# Designing a minibinder against a HigA family antidote protein

The target is the HigA family addiction module antidote protein from Alphaproteobacteria bacterium MarineAlpha3_Bin3, possibly one domain of it: MDIFSRDVPPTHPGVILAEALENMNLKIMPAASLLGTSRQTLHKIIRGDAPITPPMALKIGTLCGNGPNLWINMQTNHDLWHEARRMRREIEGIEKAVAAR

The starting binder has 78 residues: EEEESEDEEEEERQRKFAKRMIKVIKEFKSGGGSDDDIKQLIKFFKRFFPPDSEFFKELLKVLISLGLEAVLEEVMEE

Predicted starting complex, target first:
């Protein structure tokens, strides 16, 4: 059951973050200030154009009250989905080499 | 007058948010996510959607279909 082999990418954490902030009545500028980042960077994260790094996951998890694990795990799942597709041939080559042992 | 239109838009936004969070729970389950991670997702959902809401009832149906009723019970007991 490999979420990363499916044709549809997993949900990007930026989508959930945007809606969480809206439900907390936190506008982009106050949210960015609390997170110690720029409005532009926060917009990129929300759009999926910038990753949620582990330091940012700690900050977002504290702001939202759910800890970092949701945010970093969603980001990782999204990144792995993309990398699995980009590196398909390379990964298949490794699997072949391992199976031959 | 506009307040009623804003209330309908707010309800649609909440429905979309609930559906997205339920989708993420499904993604974690299918990706081999731990029960602990799913527990934290259910807790996060509960912060925005009370257990008597239509949205939480939808979550319950999904959790039962995924065999996650025990995880939900743990969240509700905390």
């Amino acid at each position: 059951m490999d979420i990363f082999s499916r044709d549809v990418p997993p949900t990007h954490p930026g989508v959930i973050l945007a809606e969480a902030l809206e439900n907390m009545n936190l506008k982009i500028m106050p949210a960015a200030s609390l997170l110690g980042t720029s409005r532009q960077t926060l917009h990129k994260i929300i759009r999926g154009d910038a990753p949620i790094t582990p330091p940012m996951a700690l900050k977002i998890g504290t702001l939202c009250g759910n800890g970092p694990n949701l945010w970093i795990n969603m980001q990782t799942n999204h990144d792995l989905w993309h990398e699995a597709r980009r590196m398909r041939r390379e990964i298949e080559g490794i699997e072949k080499a391992v199976a031959a042992r | 007058e506009e307040e009623e239109s804003e209330d309908e838009e707010e309800e649609e936004r909440q429905r979309k948010f609930a559906k997205r969070m339920i989708k993420v729970i499904k993604e974690f389950k299918s990706g081999g996510g731990s029960d602990d991670d799913i527990k934290q997702l259910i807790k996060f959902f509960k912060r925005f959607f009370p257990p008597d809401s239509e949205f939480f009832k939808e979550l319950l149906k999904v959790l039962i279909s995924l065999g996650l009723e025990a995880v939900l019970e743990e969240v509700m007991e905390e």

The target's site combines a hydrophobic patch (Ile16, Ala20, Cys64, Leu70, Trp71, Met74) with polar residues, including Thr11, Glu19, Glu22, Asn23 and Asn73. Two binder helices lie against it. Every structure and outcome here is computed, not measured.

Each candidate mutates the best design so far. Residues belong to the binder unless marked as the target's.

## Gln14→Met/Lys23→Arg

What do methionine and arginine bring to helix 1?

Result: Predicted binding is essentially unchanged, and neither mutation is kept. Met14 rests against target Asn23, where glutamine made a hydrogen bond. Position 23 stays positive and only grazes target Thr11.

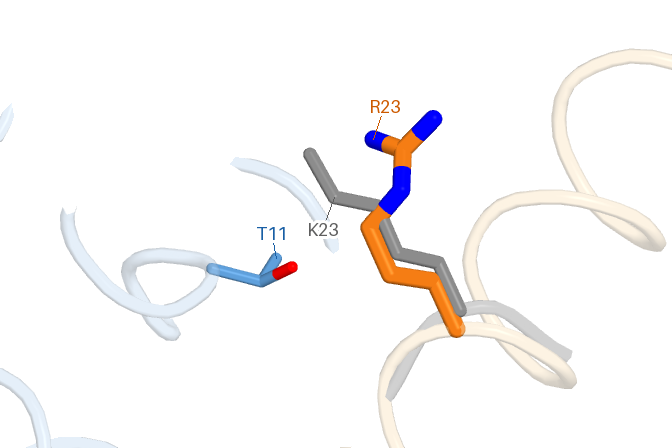
Lys23→Arg beside target Thr11, with the old side chain gray, the new one orange and target residues blue. Only one of the repeated predictions is pictured each time, with dashes for its possible hydrogen bonds; the text follows the consensus of the predictions, so the two can differ.

## Phe17→His/Phe44→Tyr

How does a more polar ring on each helix fare?

Result: The modelled interface deteriorates sharply. His17 hydrogen-bonds to target Asn23 but leaves target Ala20. On helix 2, Tyr44 bonds to the target's Ile16 backbone but loses its Leu70 and Trp71. The new bonds may not repay the lost hydrophobic packing.

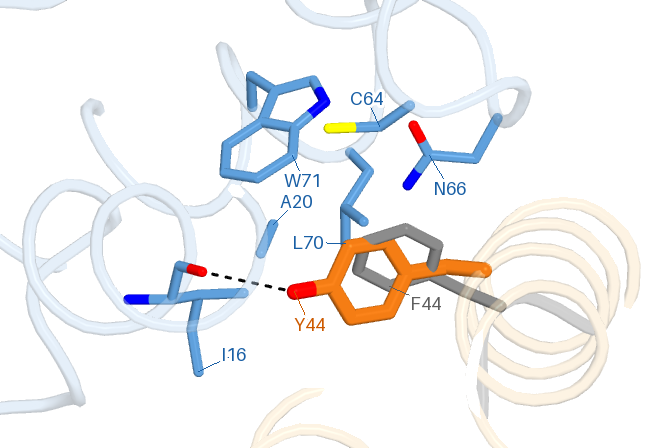
Phe44→Tyr among target Ile16, Cys64, Leu70 and Trp71.

## Glu27→Asp/Phe44→Gln

What follows from shortening a helix 1 acid and swapping a ring for an amide?

Result: This candidate is far inferior by the score. Glu27 had hydrogen-bonded to target Thr11, and Phe44 had nestled among target Cys64, Asn66, Leu70 and Trp71. The mutant cannot be placed reliably, so its contacts are unknown.

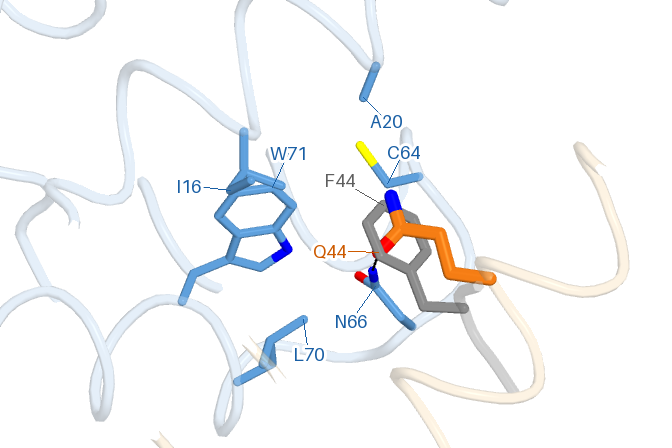
Phe44→Gln with target Cys64, Asn66, Leu70 and Trp71.

## Arg20→Lys/Glu27→Arg

What if helix 1 keeps one charge and reverses another?

Result: Predicted binding is greatly reduced. Lys20 retains the salt bridge to target Glu19 and adds one to target Glu22. Arg27, however, loses glutamate's hydrogen bonds to target Thr11 and its packing against target Ile3 and Pro10, and the binder shifts. Those losses are a plausible cause, though neither mutation is tested alone.

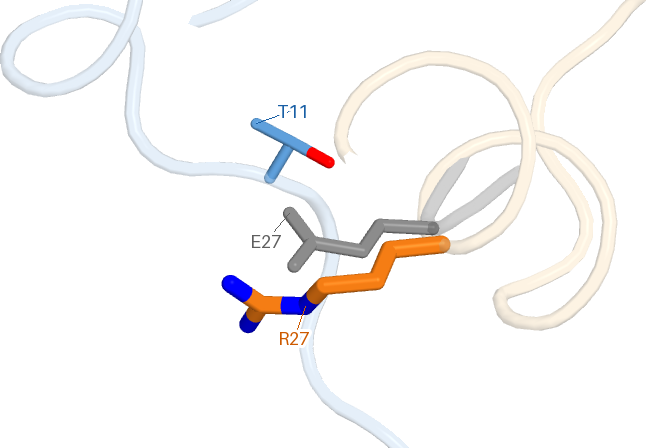
Glu27→Arg near target Thr11, with the old binder overlaid on the new pose.

## Gln14→Lys/Asp36→Glu

How do a new positive charge and a longer helix 2 acid perform?

Result: The modelled interface improves, and both mutations carry forward. Lys14 gives up the hydrogen bond to target Asn23, while neither acid at 36 makes lasting contact. Elsewhere, Lys16 now meets target Glu19 and Phe48 reaches target Met24, so the benefit may be indirect.

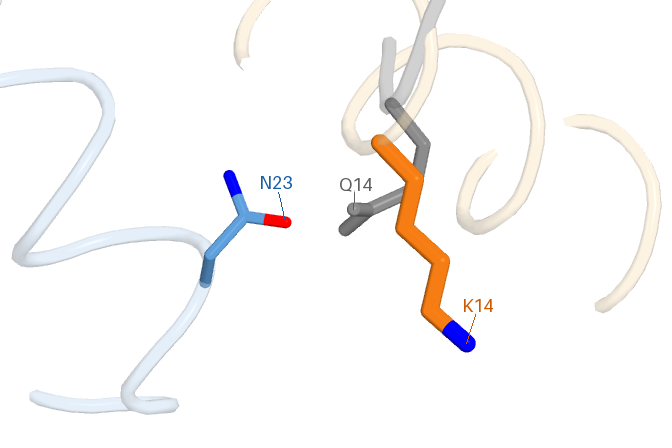
Gln14→Lys beside target Asn23.

## Val24→Ala

What does trimming this helix 1 side chain do?

Result: Predicted binding is reduced. Valine touches target Thr11, Ile16 and Met74, whereas alanine reaches only the methionine. Phe28 also loses target Leu70. A lone methyl group probably leaves this space underfilled.

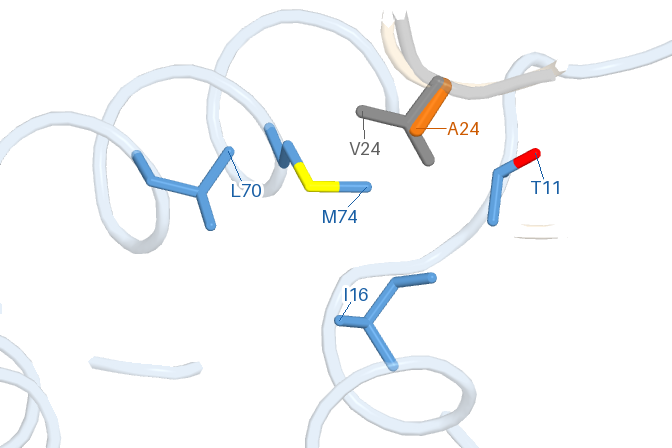
Val24→Ala among target Thr11, Ile16, Leu70 and Met74.

## Phe48→Gly

What happens without this helix 2 side chain?

Result: The modelled interface deteriorates severely. The ring lay against target Asn23 and Met24, while glycine scarcely reaches the asparagine. Several helix 1 contacts vanish too. Lost packing is a likely cause, and glycine may also loosen the helix.

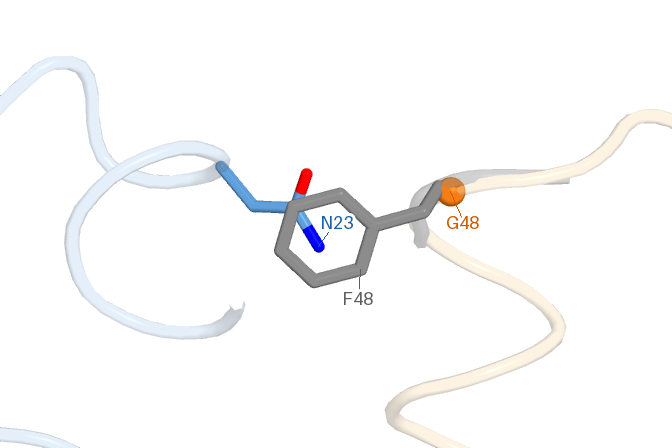
Phe48→Gly near target Asn23, with the old binder overlaid on the new pose.

## Val24→Asp

How does position 24 respond to an acid?

Result: The candidate is inferior by the score. Of valine's partners, Asp24 keeps only target Ile16, and its charge sits near target Glu19, suggesting repulsion. The binder moves, and Arg20 loses its salt bridge to that glutamate.

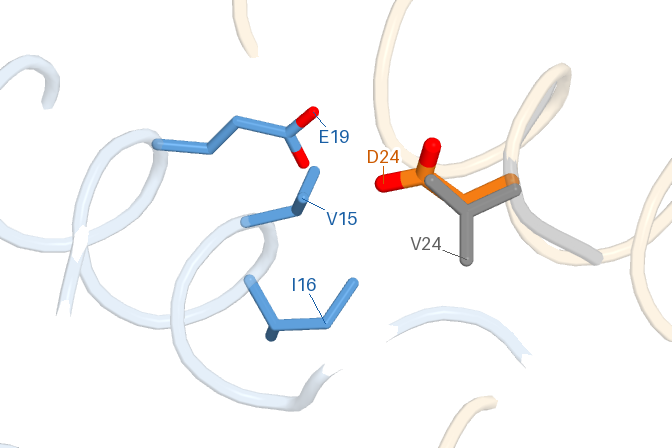
Val24→Asp near target Val15, Ile16 and Glu19, with the old binder overlaid on the new pose.

## Lys14→Ser

Does a small, neutral residue suit position 14?

Result: Predicted binding is reduced. Both side chains merely brush target Asn23, so the contacts do not explain it. Lysine's charge or greater helix propensity might matter.

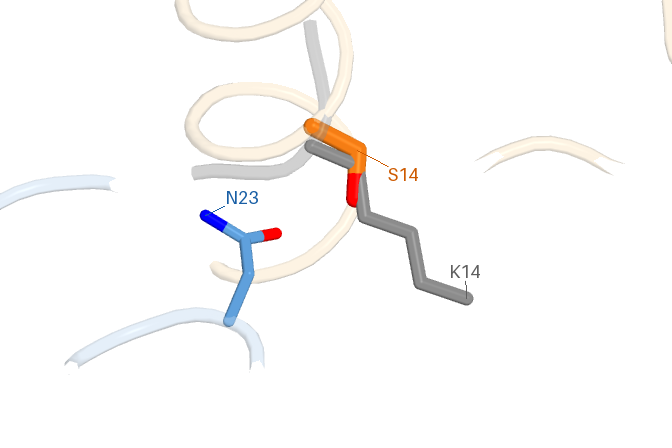
Lys14→Ser beside target Asn23.

## Arg13→Gln/Ser30→Arg

What if helix 1 loses one arginine and gains another?

Result: The modelled interface deteriorates. Gln13 still lies against target Glu22, but without a complementary charge. Position 30 trades faint contact with target Asp2 and Ile3 for faint contact with target Arg6, and Phe28 loses target Leu70. Poorer charge matching at either position could contribute.

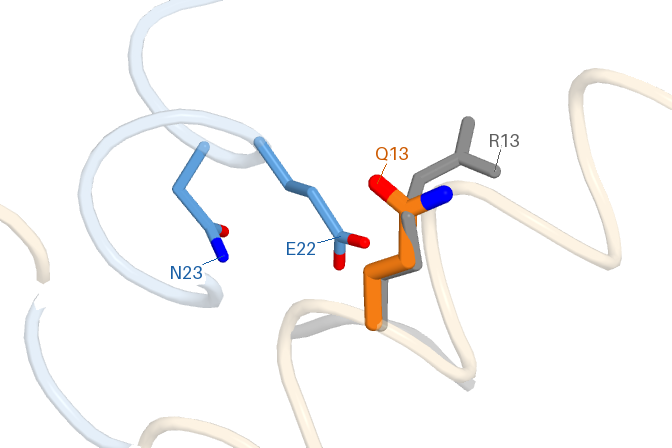
Arg13→Gln beside target Glu22 and Asn23.

## Arg47→Lys

Does the choice of positive residue matter here on helix 2?

Result: Lysine is superior by the score and joins the best design so far. Arg47 had no persistent contact at this stage, and Lys47 only skims target Cys64, leaving the gain unexplained.

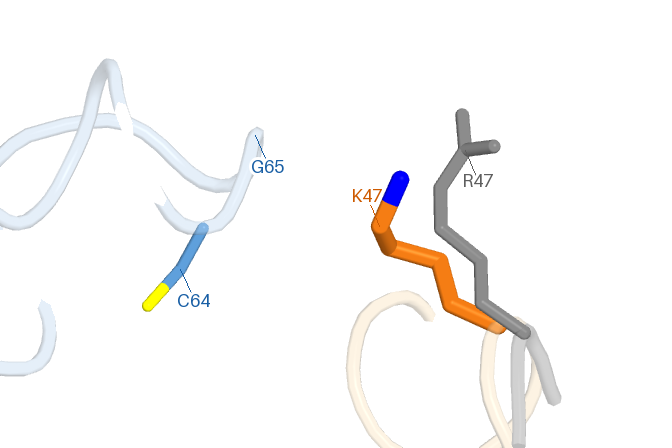
Arg47→Lys near target Cys64 and Gly65.

## Met21→Phe

How does a rigid ring compare with a flexible chain on helix 1?

Result: Predicted binding is much reduced. Either residue hardly reaches target Ile16. Arg13 gains a salt bridge to target Glu22, but Lys16 loses target Glu19 and Phe48 loses target Met24. The ring may disturb neighboring side chains.

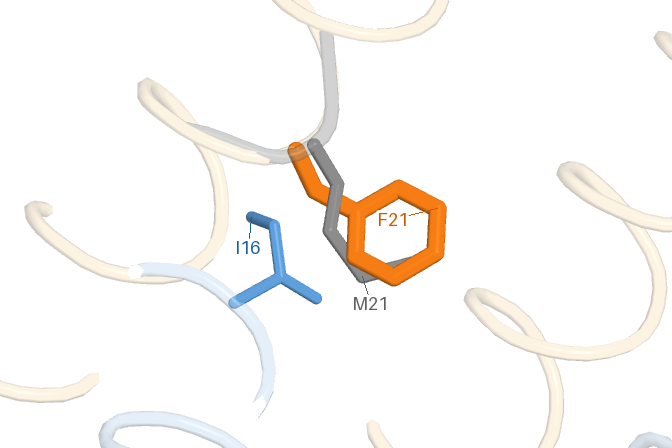
Met21→Phe beside target Ile16.

## Phe44→His/Phe48→Leu

What comes of replacing these two helix 2 phenylalanines together?

Result: By the score, the pair is far inferior. His44 exchanges phenylalanine's packing for a hydrogen bond to target Asn66. Leu48 loses target Met24 and barely reaches target Asn23. Helix 2 appears to lose much of its hydrophobic contact.

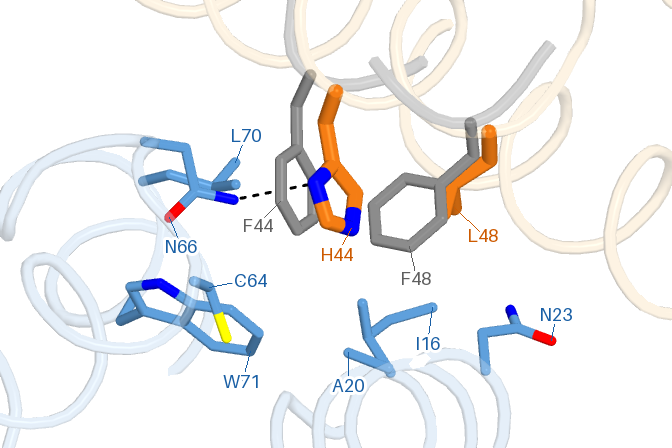
Phe44→His/Phe48→Leu with target Asn23, Cys64, Asn66, Leu70 and Trp71.

## Lys14→Glu/Phe48→Tyr

What do a reversed charge and an added hydroxyl do?

Result: The modelled interface deteriorates greatly. Glu14 loses lysine's light touch on target Asn23. Tyr48 keeps that asparagine but loses target Met24, perhaps because a hydroxyl suits it poorly. Glu27 gains a salt bridge to target Arg6, to no net benefit. Either mutation could be responsible.

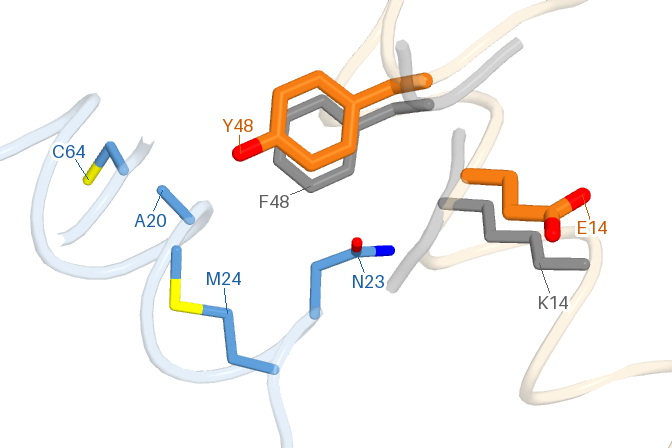
Lys14→Glu/Phe48→Tyr with target Ala20, Asn23, Met24 and Cys64.

## Val24→Trp

How does a much larger side chain fare at 24?

Result: Predicted binding is sharply reduced. Tryptophan keeps target Ile16 and Met74, leaves target Thr11, and adds target Leu70 and Trp71. Meanwhile, Glu27 loses packing against target Thr11, and Phe44 against target Leu70. The bulky ring seems to crowd out its neighbors.

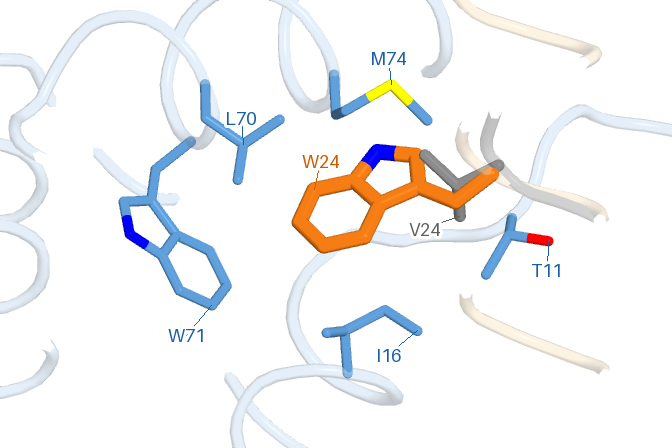
Val24→Trp among target Thr11, Ile16, Leu70, Trp71 and Met74.

## Phe44→His

What does histidine at 44 do alone?

Result: It is far inferior by the score, even with Phe48 retained. A hydrogen bond to target Asn66 again replaces the packing around target Cys64, Leu70 and Trp71. New polar bonds from Arg13 and Lys47 do not compensate, suggesting that this patch prefers a nonpolar ring.

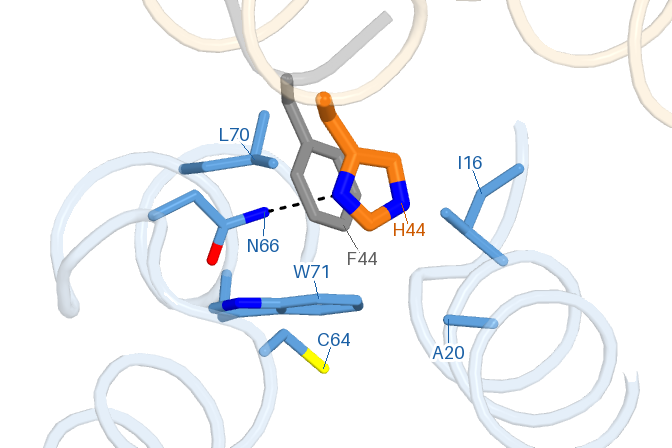
Phe44→His among target Cys64, Asn66, Leu70 and Trp71.

## Phe17→Leu/Asp37→Ala

What happens with a smaller, nonpolar residue on each helix?

Result: Predicted binding is improved, and both mutations are kept. Leu17 preserves the ring's contacts with target Glu19, Ala20 and Asn23, while Ala37 gives up a hydrogen bond to target Asn73. Lys16 gains a salt bridge to target Glu22, and the backbones of Arg13 and Ser30 gain hydrogen bonds to target Asn23 and Ile3, respectively. Smaller side chains may let the binder settle closer, though their separate effects are unknown.

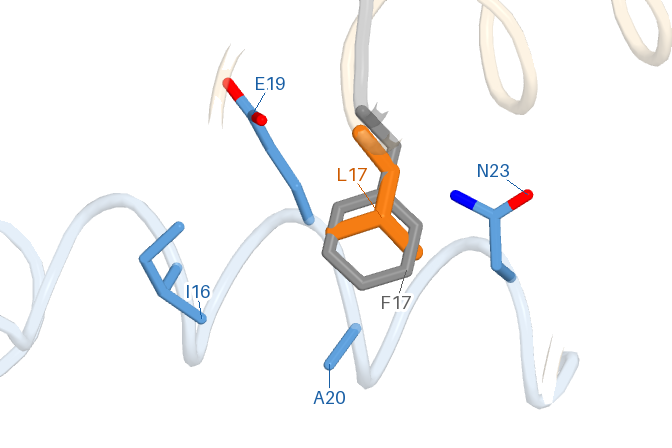
Phe17→Leu among target Ile16, Glu19, Ala20 and Asn23.

## Gln14→Lys/Phe17→Leu/Asp36→Glu/Asp37→Ala/Arg47→Lys

These mutations make up the best design overall, which has a confidently modelled interface and is far superior to the start by the score.

Its sequence is: EEEESEDEEEEERKRKLAKRMIKVIKEFKSGGGSDEAIKQLIKFFKKFFPPDSEFFKELLKVLISLGLEAVLEEVMEE

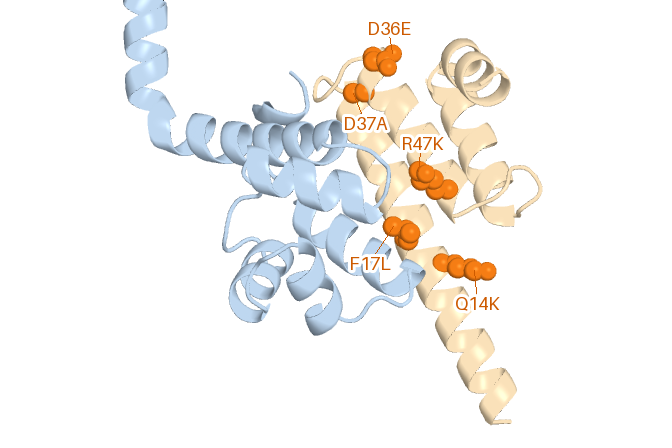
The final complex, with the target pale blue, the binder pale orange and mutated side chains as orange spheres.

## What this target wants from a binder

The predictions favor a closely fitted hydrophobic center. Phe44 covers target Cys64, Leu70 and Trp71, and Phe48 covers target Ala20, Asn23 and Met24. Every candidate replacing either fares far worse, although only Phe44→His and Phe48→Gly are tested alone. Position 24 favors valine over a smaller, acidic or much larger residue, and leucine supplies the packing at 17. Phe28 and Leu41, never varied, also meet target Leu70.

Around this center, the favored models pair Lys16 and Arg20 with target Glu22 and Glu19, respectively, and keep Glu27 hydrogen-bonded to target Thr11. Lysine is preferred at 14 and 47, for reasons the contacts leave unclear.

The predictions argue against extra bulk at 21 or 24, an acid close to target Glu19, and trading the hydrophobic packing at 44 for a hydrogen bond.